# Fitting an antibody to the polar surface of Gin

Gin, a bacterial inhibitor of sigma-G, posed an awkward chemical problem. Its binding site mixed acidic, basic and polar side chains with scattered hydrophobic ones, many of them on loops. An antibody Fv had to find nonpolar surface to cover while compensating any polar groups that it shielded from water.

Target sequence: MKNEDKLNVCISCNRDETIVPLVAITFAQQPTWICTQCLPTLIHEPQRLVEKFRSMDIDNTVDRQID

Starting Fv: VH: QVQLQESGPGLVKPSETLSLTCTVSGGSISSGNYNWGWIRQPPGKGLEWIGSISRKLYTFYNPSLKSRVTISVDTSKNQFSLKMNSMTAADTAVYYCAREGKVRSENYRGLISNYFDYWGQGTLVTVSS VL: QSALTQPPSVSGAPGQRVAISCTGSSADTGGPILVHWYQQLPRTAPKLLIYGEGNRASGVPDRFSGSQSGTSASLVITGLQPEDEADYFCQSDLSFTVARVFGTGTKVTVL

A model of the two together, with the target as the first chain:
Amino acid sequence: MKNEDKLNVCISCNRDETIVPLVAITFAQQPTWICTQCLPTLIHEPQRLVEKFRSMDIDNTVDRQID
Amino acid sequence: QVQLQESGPGLVKPSETLSLTCTVSGGSISSGNYNWGWIRQPPGKGLEWIGSISRKLYTFYNPSLKSRVTISVDTSKNQFSLKMNSMTAADTAVYYCAREGKVRSENYRGLISNYFDYWGQGTLVTVSS
Amino acid sequence: QSALTQPPSVSGAPGQRVAISCTGSSADTGGPILVHWYQQLPRTAPKLLIYGEGNRASGVPDRFSGSQSGTSASLVITGLQPEDEADYFCQSDLSFTVARVFGTGTKVTVL
Repeated sequence: MKNEDKLNVCISCNRDETIVPLVAITFAQQPTWICTQCLPTLIHEPQRLVEKFRSMDIDNTVDRQID
Repeated sequence: QVQLQESGPGLVKPSETLSLTCTVSGGSISSGNYNWGWIRQPPGKGLEWIGSISRKLYTFYNPSLKSRVTISVDTSKNQFSLKMNSMTAADTAVYYCAREGKVRSENYRGLISNYFDYWGQGTLVTVSS
Repeated sequence: QSALTQPPSVSGAPGQRVAISCTGSSADTGGPILVHWYQQLPRTAPKLLIYGEGNRASGVPDRFSGSQSGTSASLVITGLQPEDEADYFCQSDLSFTVARVFGTGTKVTVL
């Protein structure tokens, strides 16, 4: 599937952009999306998103570049 | 080819701590982008994920077990270990270690999931009064 | 109670097709999930069959296939063979946590 045909999902809840509006953000030099319903979690409880990034190994690409 | 082998006691007394070790051969535990996990299966029942540890030593635990589980890695021995405190009869199960891979969705950017591609043979742990 | 529900059993004659469903709870999944499948032969460790979006693990025959839509998934076995008699588990990650969850399990019986 081509990149322009793919949907983005909220990093917190996995809903795609056909269901919820997404806000594009950058974390650990990686493009990421978070929906408007989950954005308060990023603002007020960022530790919960960091745990999910670690579980999903999102920052592993950054680690390869640093290492 | 990567192989995993559980080792540890098969009998644990109630209230005591289970300690198991998984030895990895055919590959380095610190190479690649794998996590390392523990899964258990009570006799005749389903599979329950206990926890996983990443190459960076971040730990992820089943919320129902988190208060009594610790997973660690010894890279010099190419091993990772499970400690589970306060064992009861309900903890009697076959305990497996497994390598945990990651896959990205081809249809959803940002969707990533973890799976277990190589498993040990399992070791039965009985909690006996 | 698992967040991923499977039928307790399915059966088929040799050569036939069986399908196993795996259904996520709306409370635990939130959005689309990737579903992985494992075969557990009697008295053995589970073996990975399908991961991600229908990828077969190394050495798995093409008569095993996986599909998914939203929070549900299906494993299909065509050309059912006697050696396919086993327990089958689905597995995924929950959308709102770091938890890996196995389905309730399905026993496949070859008649």

All structures and binding outcomes here were predicted by computation, and none was measured. Antibody residues carry a VH or VL label and are numbered sequentially along each chain; unlabelled residues belong to Gin. Each candidate was built from, and compared with, the best design so far, called the working design.

## The VH loops and their neighbors

The first candidate carried VH Leu111Tyr, at a CDR-H3 position that rested against Asn14. Computed binding stayed about level. The tyrosine lay against the same asparagine, so the larger ring apparently found little more to use.

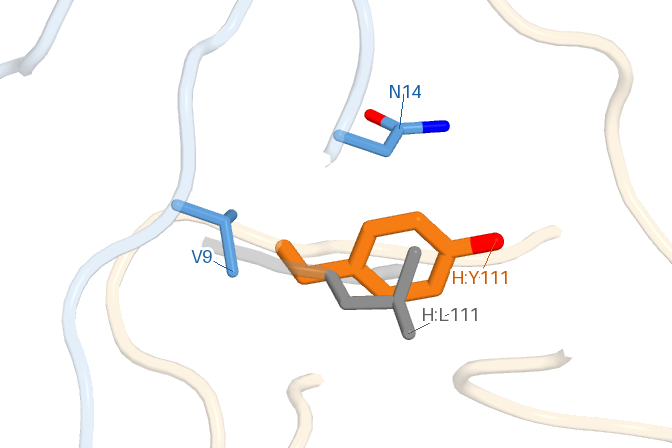
VH Leu111Tyr beside Val9 and Asn14, with the old side chain in gray, the new one in orange and target residues in blue. Only one of the repeated predictions is pictured each time, with dashes for its possible hydrogen bonds; the discussion ignores those that don't recur across predictions.

VH Lys56Leu replaced a CDR-H2 lysine that formed a salt bridge with Asp59. The predicted effect was neutral, although the leucine made no lasting contact. An exposed ion pair can be worth little, since water also solvates both partners well.

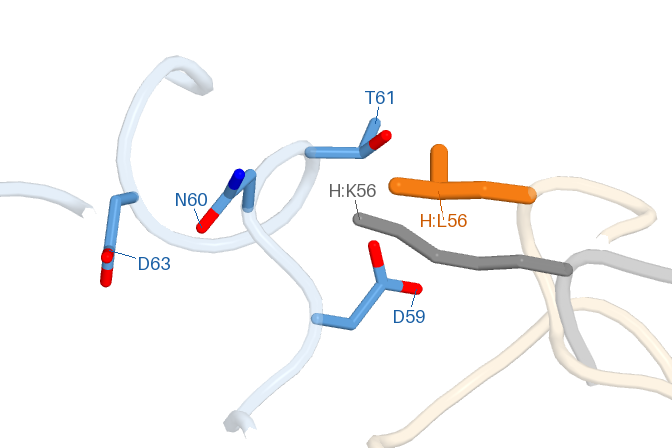
VH Lys56Leu near Asp59, Asn60, Thr61 and Asp63.

VH Tyr108Glu/Leu111Ile/Asn114Tyr altered CDR-H3 where the tyrosine covered Leu7 and Val9, the leucine met Asn14, and the asparagine grazed Ser55. The result was a predicted loss. No reliable binding arrangement emerged, so the new contacts could not be read. Placing a carboxylate by a hydrophobic patch was one plausible cost.

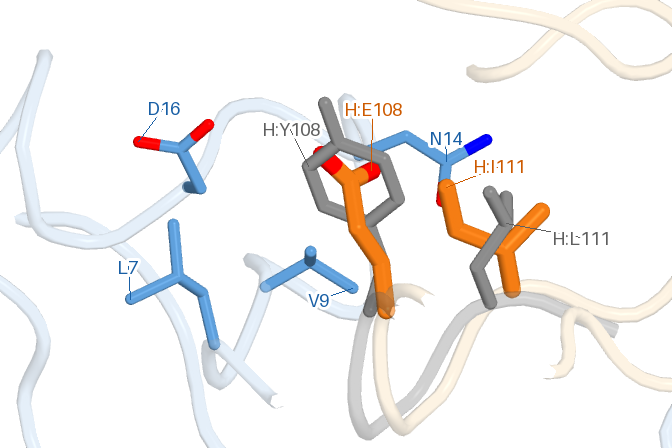
VH Tyr108Glu/Leu111Ile with Leu7, Val9, Asn14 and Asp16.

In VH Tyr58Met/Arg104Lys/Tyr108Thr, the first tyrosine had lain against Arg54, the arginine had no regular partner, and the second tyrosine had covered Leu7 and Val9. Computed binding went down. The methionine kept Arg54 and the lysine brushed Ile58, but the threonine reached only Val9, and the backbone bond from VH Asn107 to Leu7 disappeared. Poorer coverage of this patch may have contributed, though the edits were not separated.

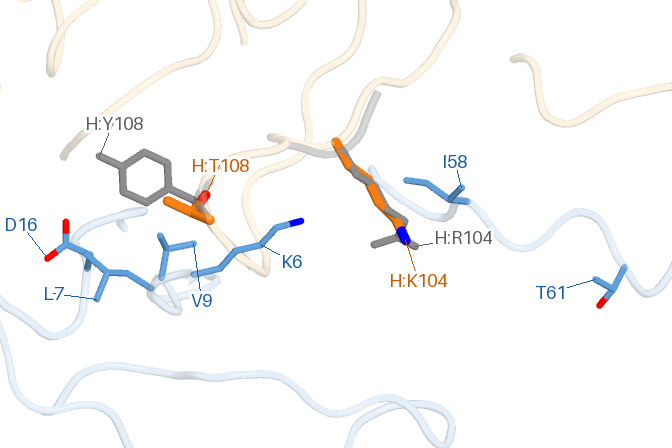
VH Arg104Lys/Tyr108Thr amid Lys6, Leu7, Val9, Asp16, Ile58 and Thr61.

VH Leu111His returned to the leucine beside Asn14. There was no appreciable predicted change. Histidine only skimmed Val9, Asn14 and Met56. Together with the tyrosine result, this suggested a permissive position.

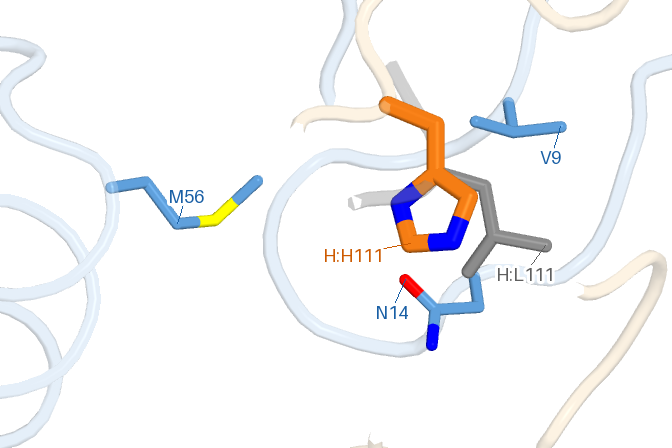
VH Leu111His with Val9, Asn14 and Met56.

VL Gly30Val/Gly31Ile/Val98Thr changed two CDR-L1 glycines lying loosely by Cys13 and Arg15, the second also by Asn14, and a CDR-L3 valine against Glu51 and Ser55. Computed binding held roughly steady. The new valine found no stable partner, the isoleucine met Asn14 and Arg15, and the threonine added Lys52 to the old valine's contacts. Extra contact alone was evidently not enough.

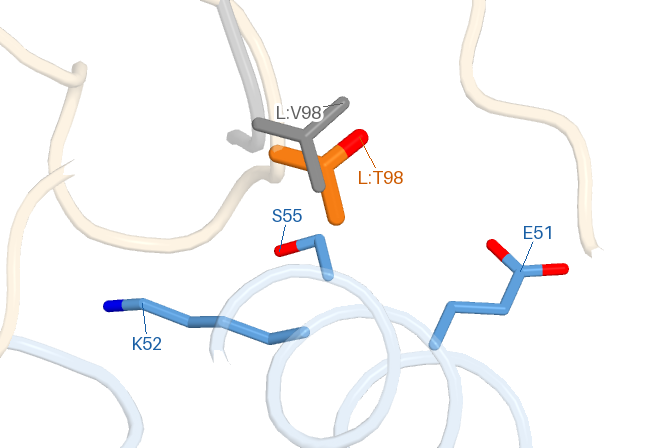
VL Val98Thr beside Glu51, Lys52 and Ser55.

VH Asn107His replaced a CDR-H3 residue that touched Met1 and bonded to Leu7, backbone to backbone. The predicted effect was negligible. Histidine lost Met1 but preserved the backbone bond, which needs no particular side chain and may explain the tolerance.

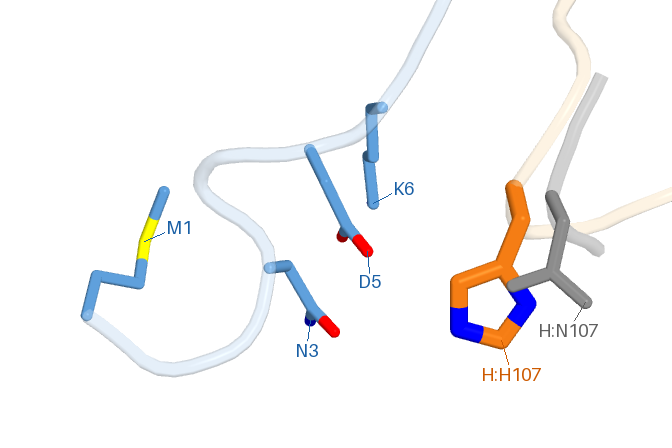
VH Asn107His near Met1, Asn3, Asp5 and Lys6.

## CDR-L3 between Cys13 and the Glu51–Ser55 helix

VL Ser95Ala removed the hydroxyl from a serine that sat against Cys13, hydrogen-bonded to Asn14, and bonded to Lys52 through its backbone. This brought a predicted gain, and the candidate became the working design. Alanine kept only Cys13, while the backbone of VL Leu94 took over the Lys52 bond and VH Phe60 reached Glu51. The hydroxyl's bond may not have repaid the cost of shedding water, whereas a methyl group could sit by the cysteine cheaply.

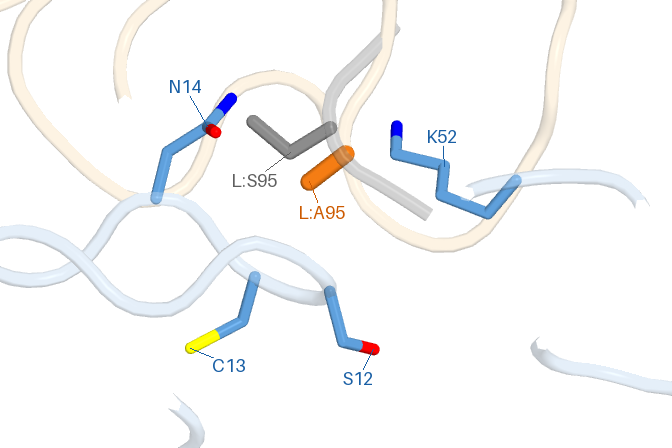
VL Ser95Ala with Ser12, Cys13, Asn14 and Lys52.

Next came VH Tyr115Phe/VL Gly30Tyr/VL Leu94Pro. The CDR-H3 tyrosine had no persistent contact, the glycine lay faintly against Cys13 and Arg15, and the leucine supplied the backbone bond to Lys52. Computed binding went up, and all three edits were carried forward.

The phenylalanine met Ile66, the new tyrosine lay against Arg15, and the proline retained the Lys52 bond. VL Tyr51 also reached Arg64, near Gin's C-terminus. Aromatic rings suit both aliphatic surfaces and arginine's flat guanidinium group, and proline can stiffen a loop, but no single edit could be credited.

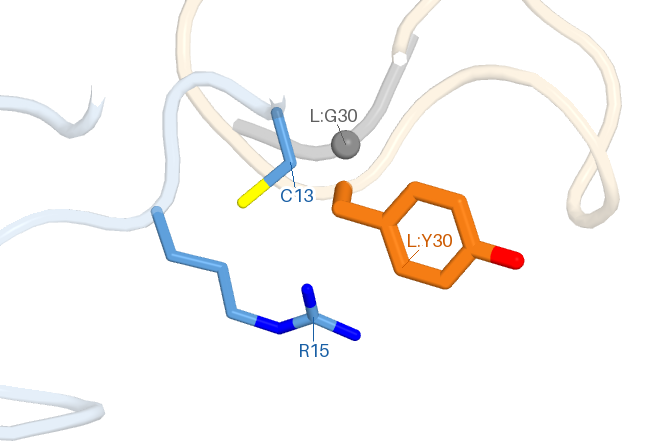
VL Gly30Tyr beside Cys13 and Arg15.

VH Thr59Ile/VL Val98Ile changed a CDR-H2 threonine that grazed Glu51 and a valine that now contacted Glu51 and Lys52. The predicted effect was positive, making this the working design. VH Ile59 had no steady partner, while VL Ile98 spanned Glu51, Lys52 and Ser55. VH Asn33 and VH Tyr34 also engaged Gln65. The extra carbon in VL Ile98 may have fitted the helix better, although either edit could have been responsible.

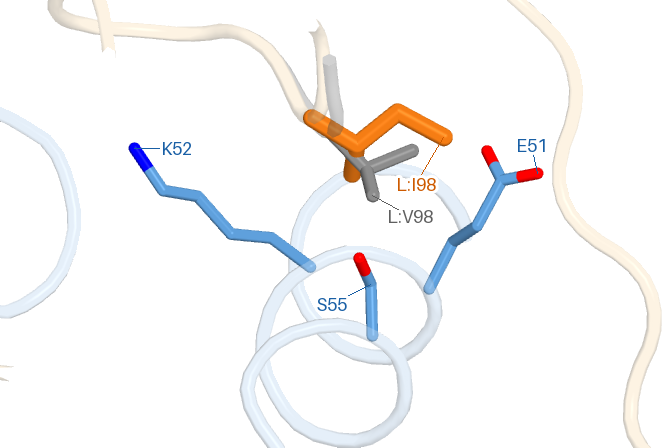
VL Val98Ile against Glu51, Lys52 and Ser55.

VL Ala95Gly/Ile98Phe then altered the alanine on Cys13 and the isoleucine on the helix. A large predicted loss followed. Glycine made a backbone bond to Lys52 but left Cys13, phenylalanine gave up Glu51, and the Gln65 contacts of VH Asn33 and VH Tyr34 vanished. A more flexible loop carrying a bulkier side chain probably seated less well.

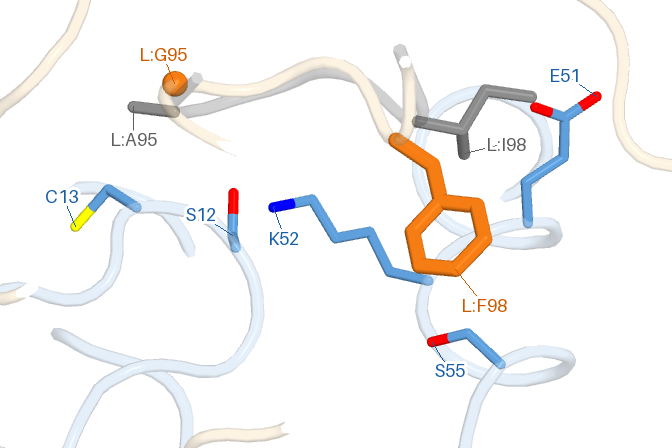
VL Ala95Gly/Ile98Phe with Ser12, Cys13, Glu51, Lys52 and Ser55.

VH Tyr58Glu/VL Arg100Lys replaced the ring against Arg54 and an arginine that bonded to the backbone of Ser55. Computed binding fell. Despite its complementary charge, glutamate hardly reached Arg54, and lysine made no sustained contact. The ring's broad face and arginine's reach may each have mattered more than charge.

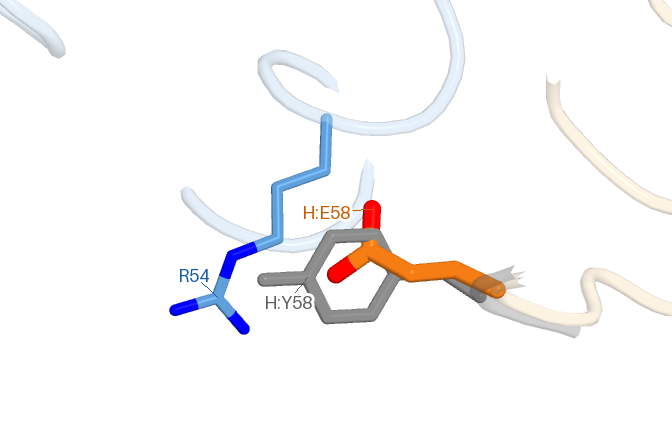
VH Tyr58Glu beside Arg54.

In VL Tyr30Arg/Phe96Gly, the tyrosine had rested on Arg15, while the phenylalanine had covered Cys13 and Cys38 and shared a backbone bond with Ser12. The predicted effect was strongly negative. The new arginine put positive charge close to Arg15, and glycine kept the backbone bond but left both cysteines. Repulsion and lost packing were both likely costs.

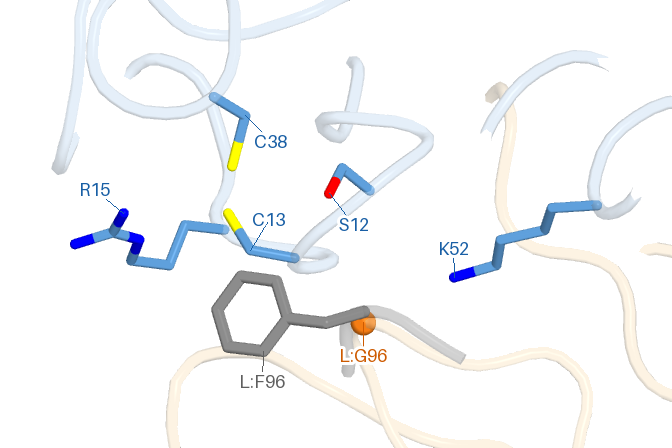
VL Phe96Gly with Ser12, Cys13, Arg15, Cys38 and Lys52.

VL Phe96His changed only that ring over Cys13 and Cys38. Computed binding went down. Histidine held no stable contact, even with Ser12, and backbone bonds from VH to Asp63 and Gln65 were lost. The cysteine patch seemed to prefer a nonpolar ring to a smaller, polar one.

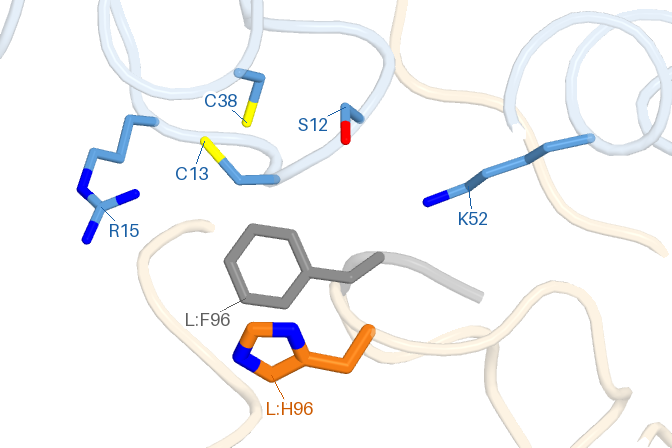
VL Phe96His among Ser12, Cys13, Arg15, Cys38 and Lys52.

## The C-terminal tail and flanking contacts

VH Lys56Leu was applied to the current working design, where the lysine still paired with Asp59. This time there was a predicted loss. Leucine again found no partner, but now VH Asn33, VH Tyr34 and VH Lys102 also released Gln65. The salt bridge may have come to help position a more fully engaged tail, so an edit's earlier neutrality was no guarantee.

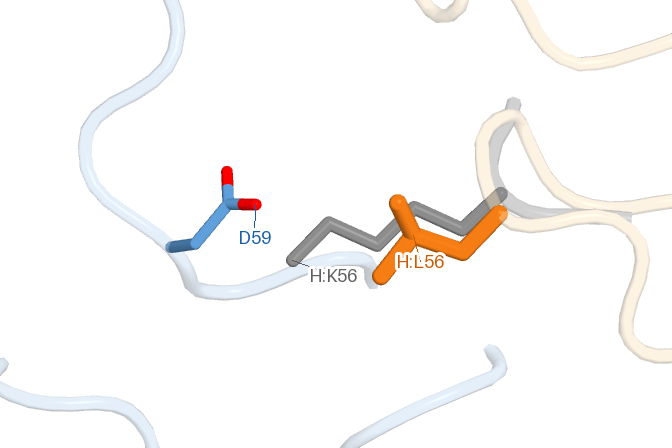
VH Lys56Leu beside Asp59.

VH Arg99Asp/VH Tyr108Phe/VL Ile98Leu changed a CDR-H3 arginine paired with Asp67, the tyrosine on Leu7 and Val9, and the isoleucine on the helix. Computed binding dropped sharply. Phenylalanine preserved its patch and added Asp16, but the aspartate and leucine had no steady partners. Reversing the charge opposite Asp67 and losing the helix contact were the likelier causes, though neither was tested alone.

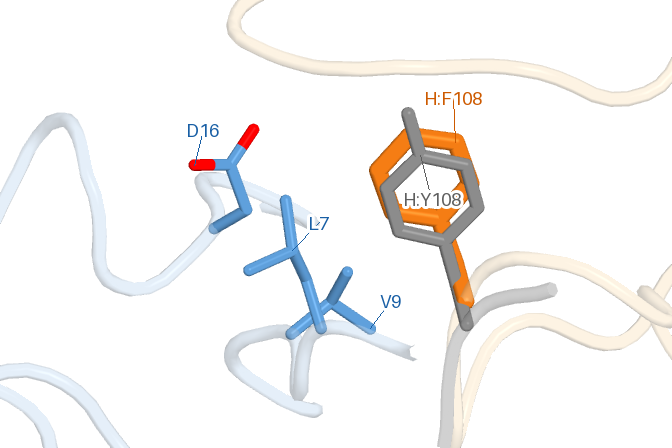
VH Tyr108Phe with Leu7, Val9 and Asp16.

VH Tyr34Arg/VL Tyr51Phe/VL Arg100Phe involved a CDR-H1 tyrosine touching Gln65 and bonding to Asp67, a framework tyrosine against Arg64 and Ile66, and the arginine bonded to Ser55. The predicted loss was large. VH Arg34 merely brushed Gln65 and Ile66, VL Phe51 kept only Ile66, and VL Phe100 lost contact. Removing hydrogen-bonding groups from their partners plausibly loosened both tail and helix.

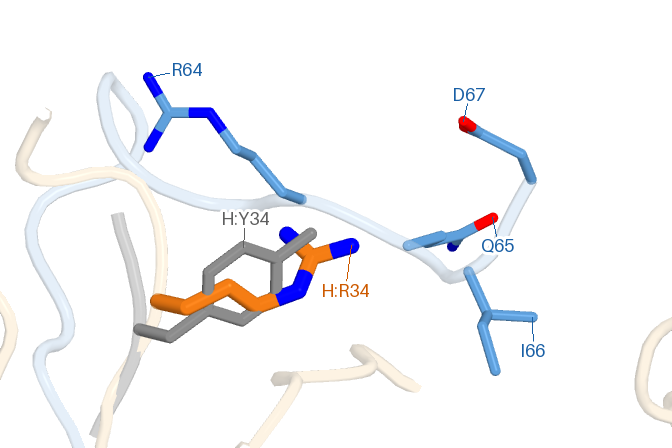
VH Tyr34Arg near Arg64, Gln65, Ile66 and Asp67.

VH Phe60His replaced a CDR-H2 ring lying across Glu51, Arg54 and Ser55. The predicted effect was negative. Histidine retained Arg54 and Ser55 but not Glu51, and the salt bridge from VH Arg99 to Asp67 also disappeared. This charged helix apparently offered carbon surface better suited to phenylalanine; the local contacts did not explain the change at the tail.

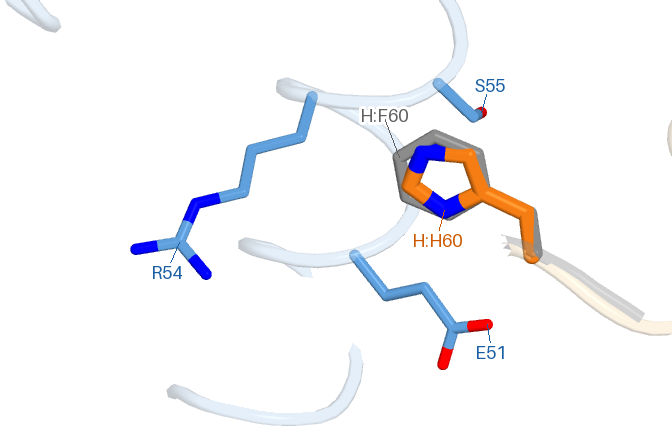
VH Phe60His with Glu51, Arg54 and Ser55.

## The interface as a whole

The best design combined VH Thr59Ile/Tyr115Phe with VL Gly30Tyr/Leu94Pro/Ser95Ala/Val98Ile. It showed a large predicted gain over the starting Fv, with a confidently modelled interface.

Final Fv: VH: QVQLQESGPGLVKPSETLSLTCTVSGGSISSGNYNWGWIRQPPGKGLEWIGSISRKLYIFYNPSLKSRVTISVDTSKNQFSLKMNSMTAADTAVYYCAREGKVRSENYRGLISNFFDYWGQGTLVTVSS VL: QSALTQPPSVSGAPGQRVAISCTGSSADTYGPILVHWYQQLPRTAPKLLIYGEGNRASGVPDRFSGSQSGTSASLVITGLQPEDEADYFCQSDPAFTIARVFGTGTKVTVL

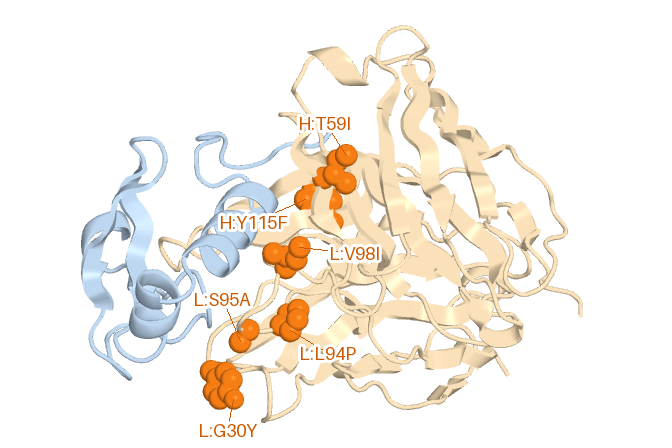
The final complex, with Gin in pale blue, the Fv in pale orange and side chains that differ from the start as orange spheres.

The predictions favored nonpolar packing at the cysteine patch and along the helix. Single edits gave the clearest support to VL Ala95 on Cys13, VL Phe96 over Cys13 and Cys38, and VH Phe60 on the helix. Combined edits pointed, less certainly, to a compact, beta-branched VL Ile98 and to aromatic rings at VH 58 by Arg54, VH 108 on Leu7 and Val9, VH 115 on Ile66, and VL 30 by Arg15.

Along the acidic tail, they favored keeping VH Lys56 opposite Asp59 and, with less direct evidence, VH Arg99 and VH Tyr34 at Asp67. VL Arg100 appeared useful at the Ser55 backbone. VH Arg109 gripped the N-terminal region in both the starting and final models but was never edited, while VH 107 and VH 111 tolerated the single edits tried early on.

The predictions argued against histidine in place of VH Phe60 or VL Phe96, and cautioned against glycine at VL 95 or VL 96, like charges facing Arg15 or Asp67, and trading a well-seated ring for a nominally complementary charge.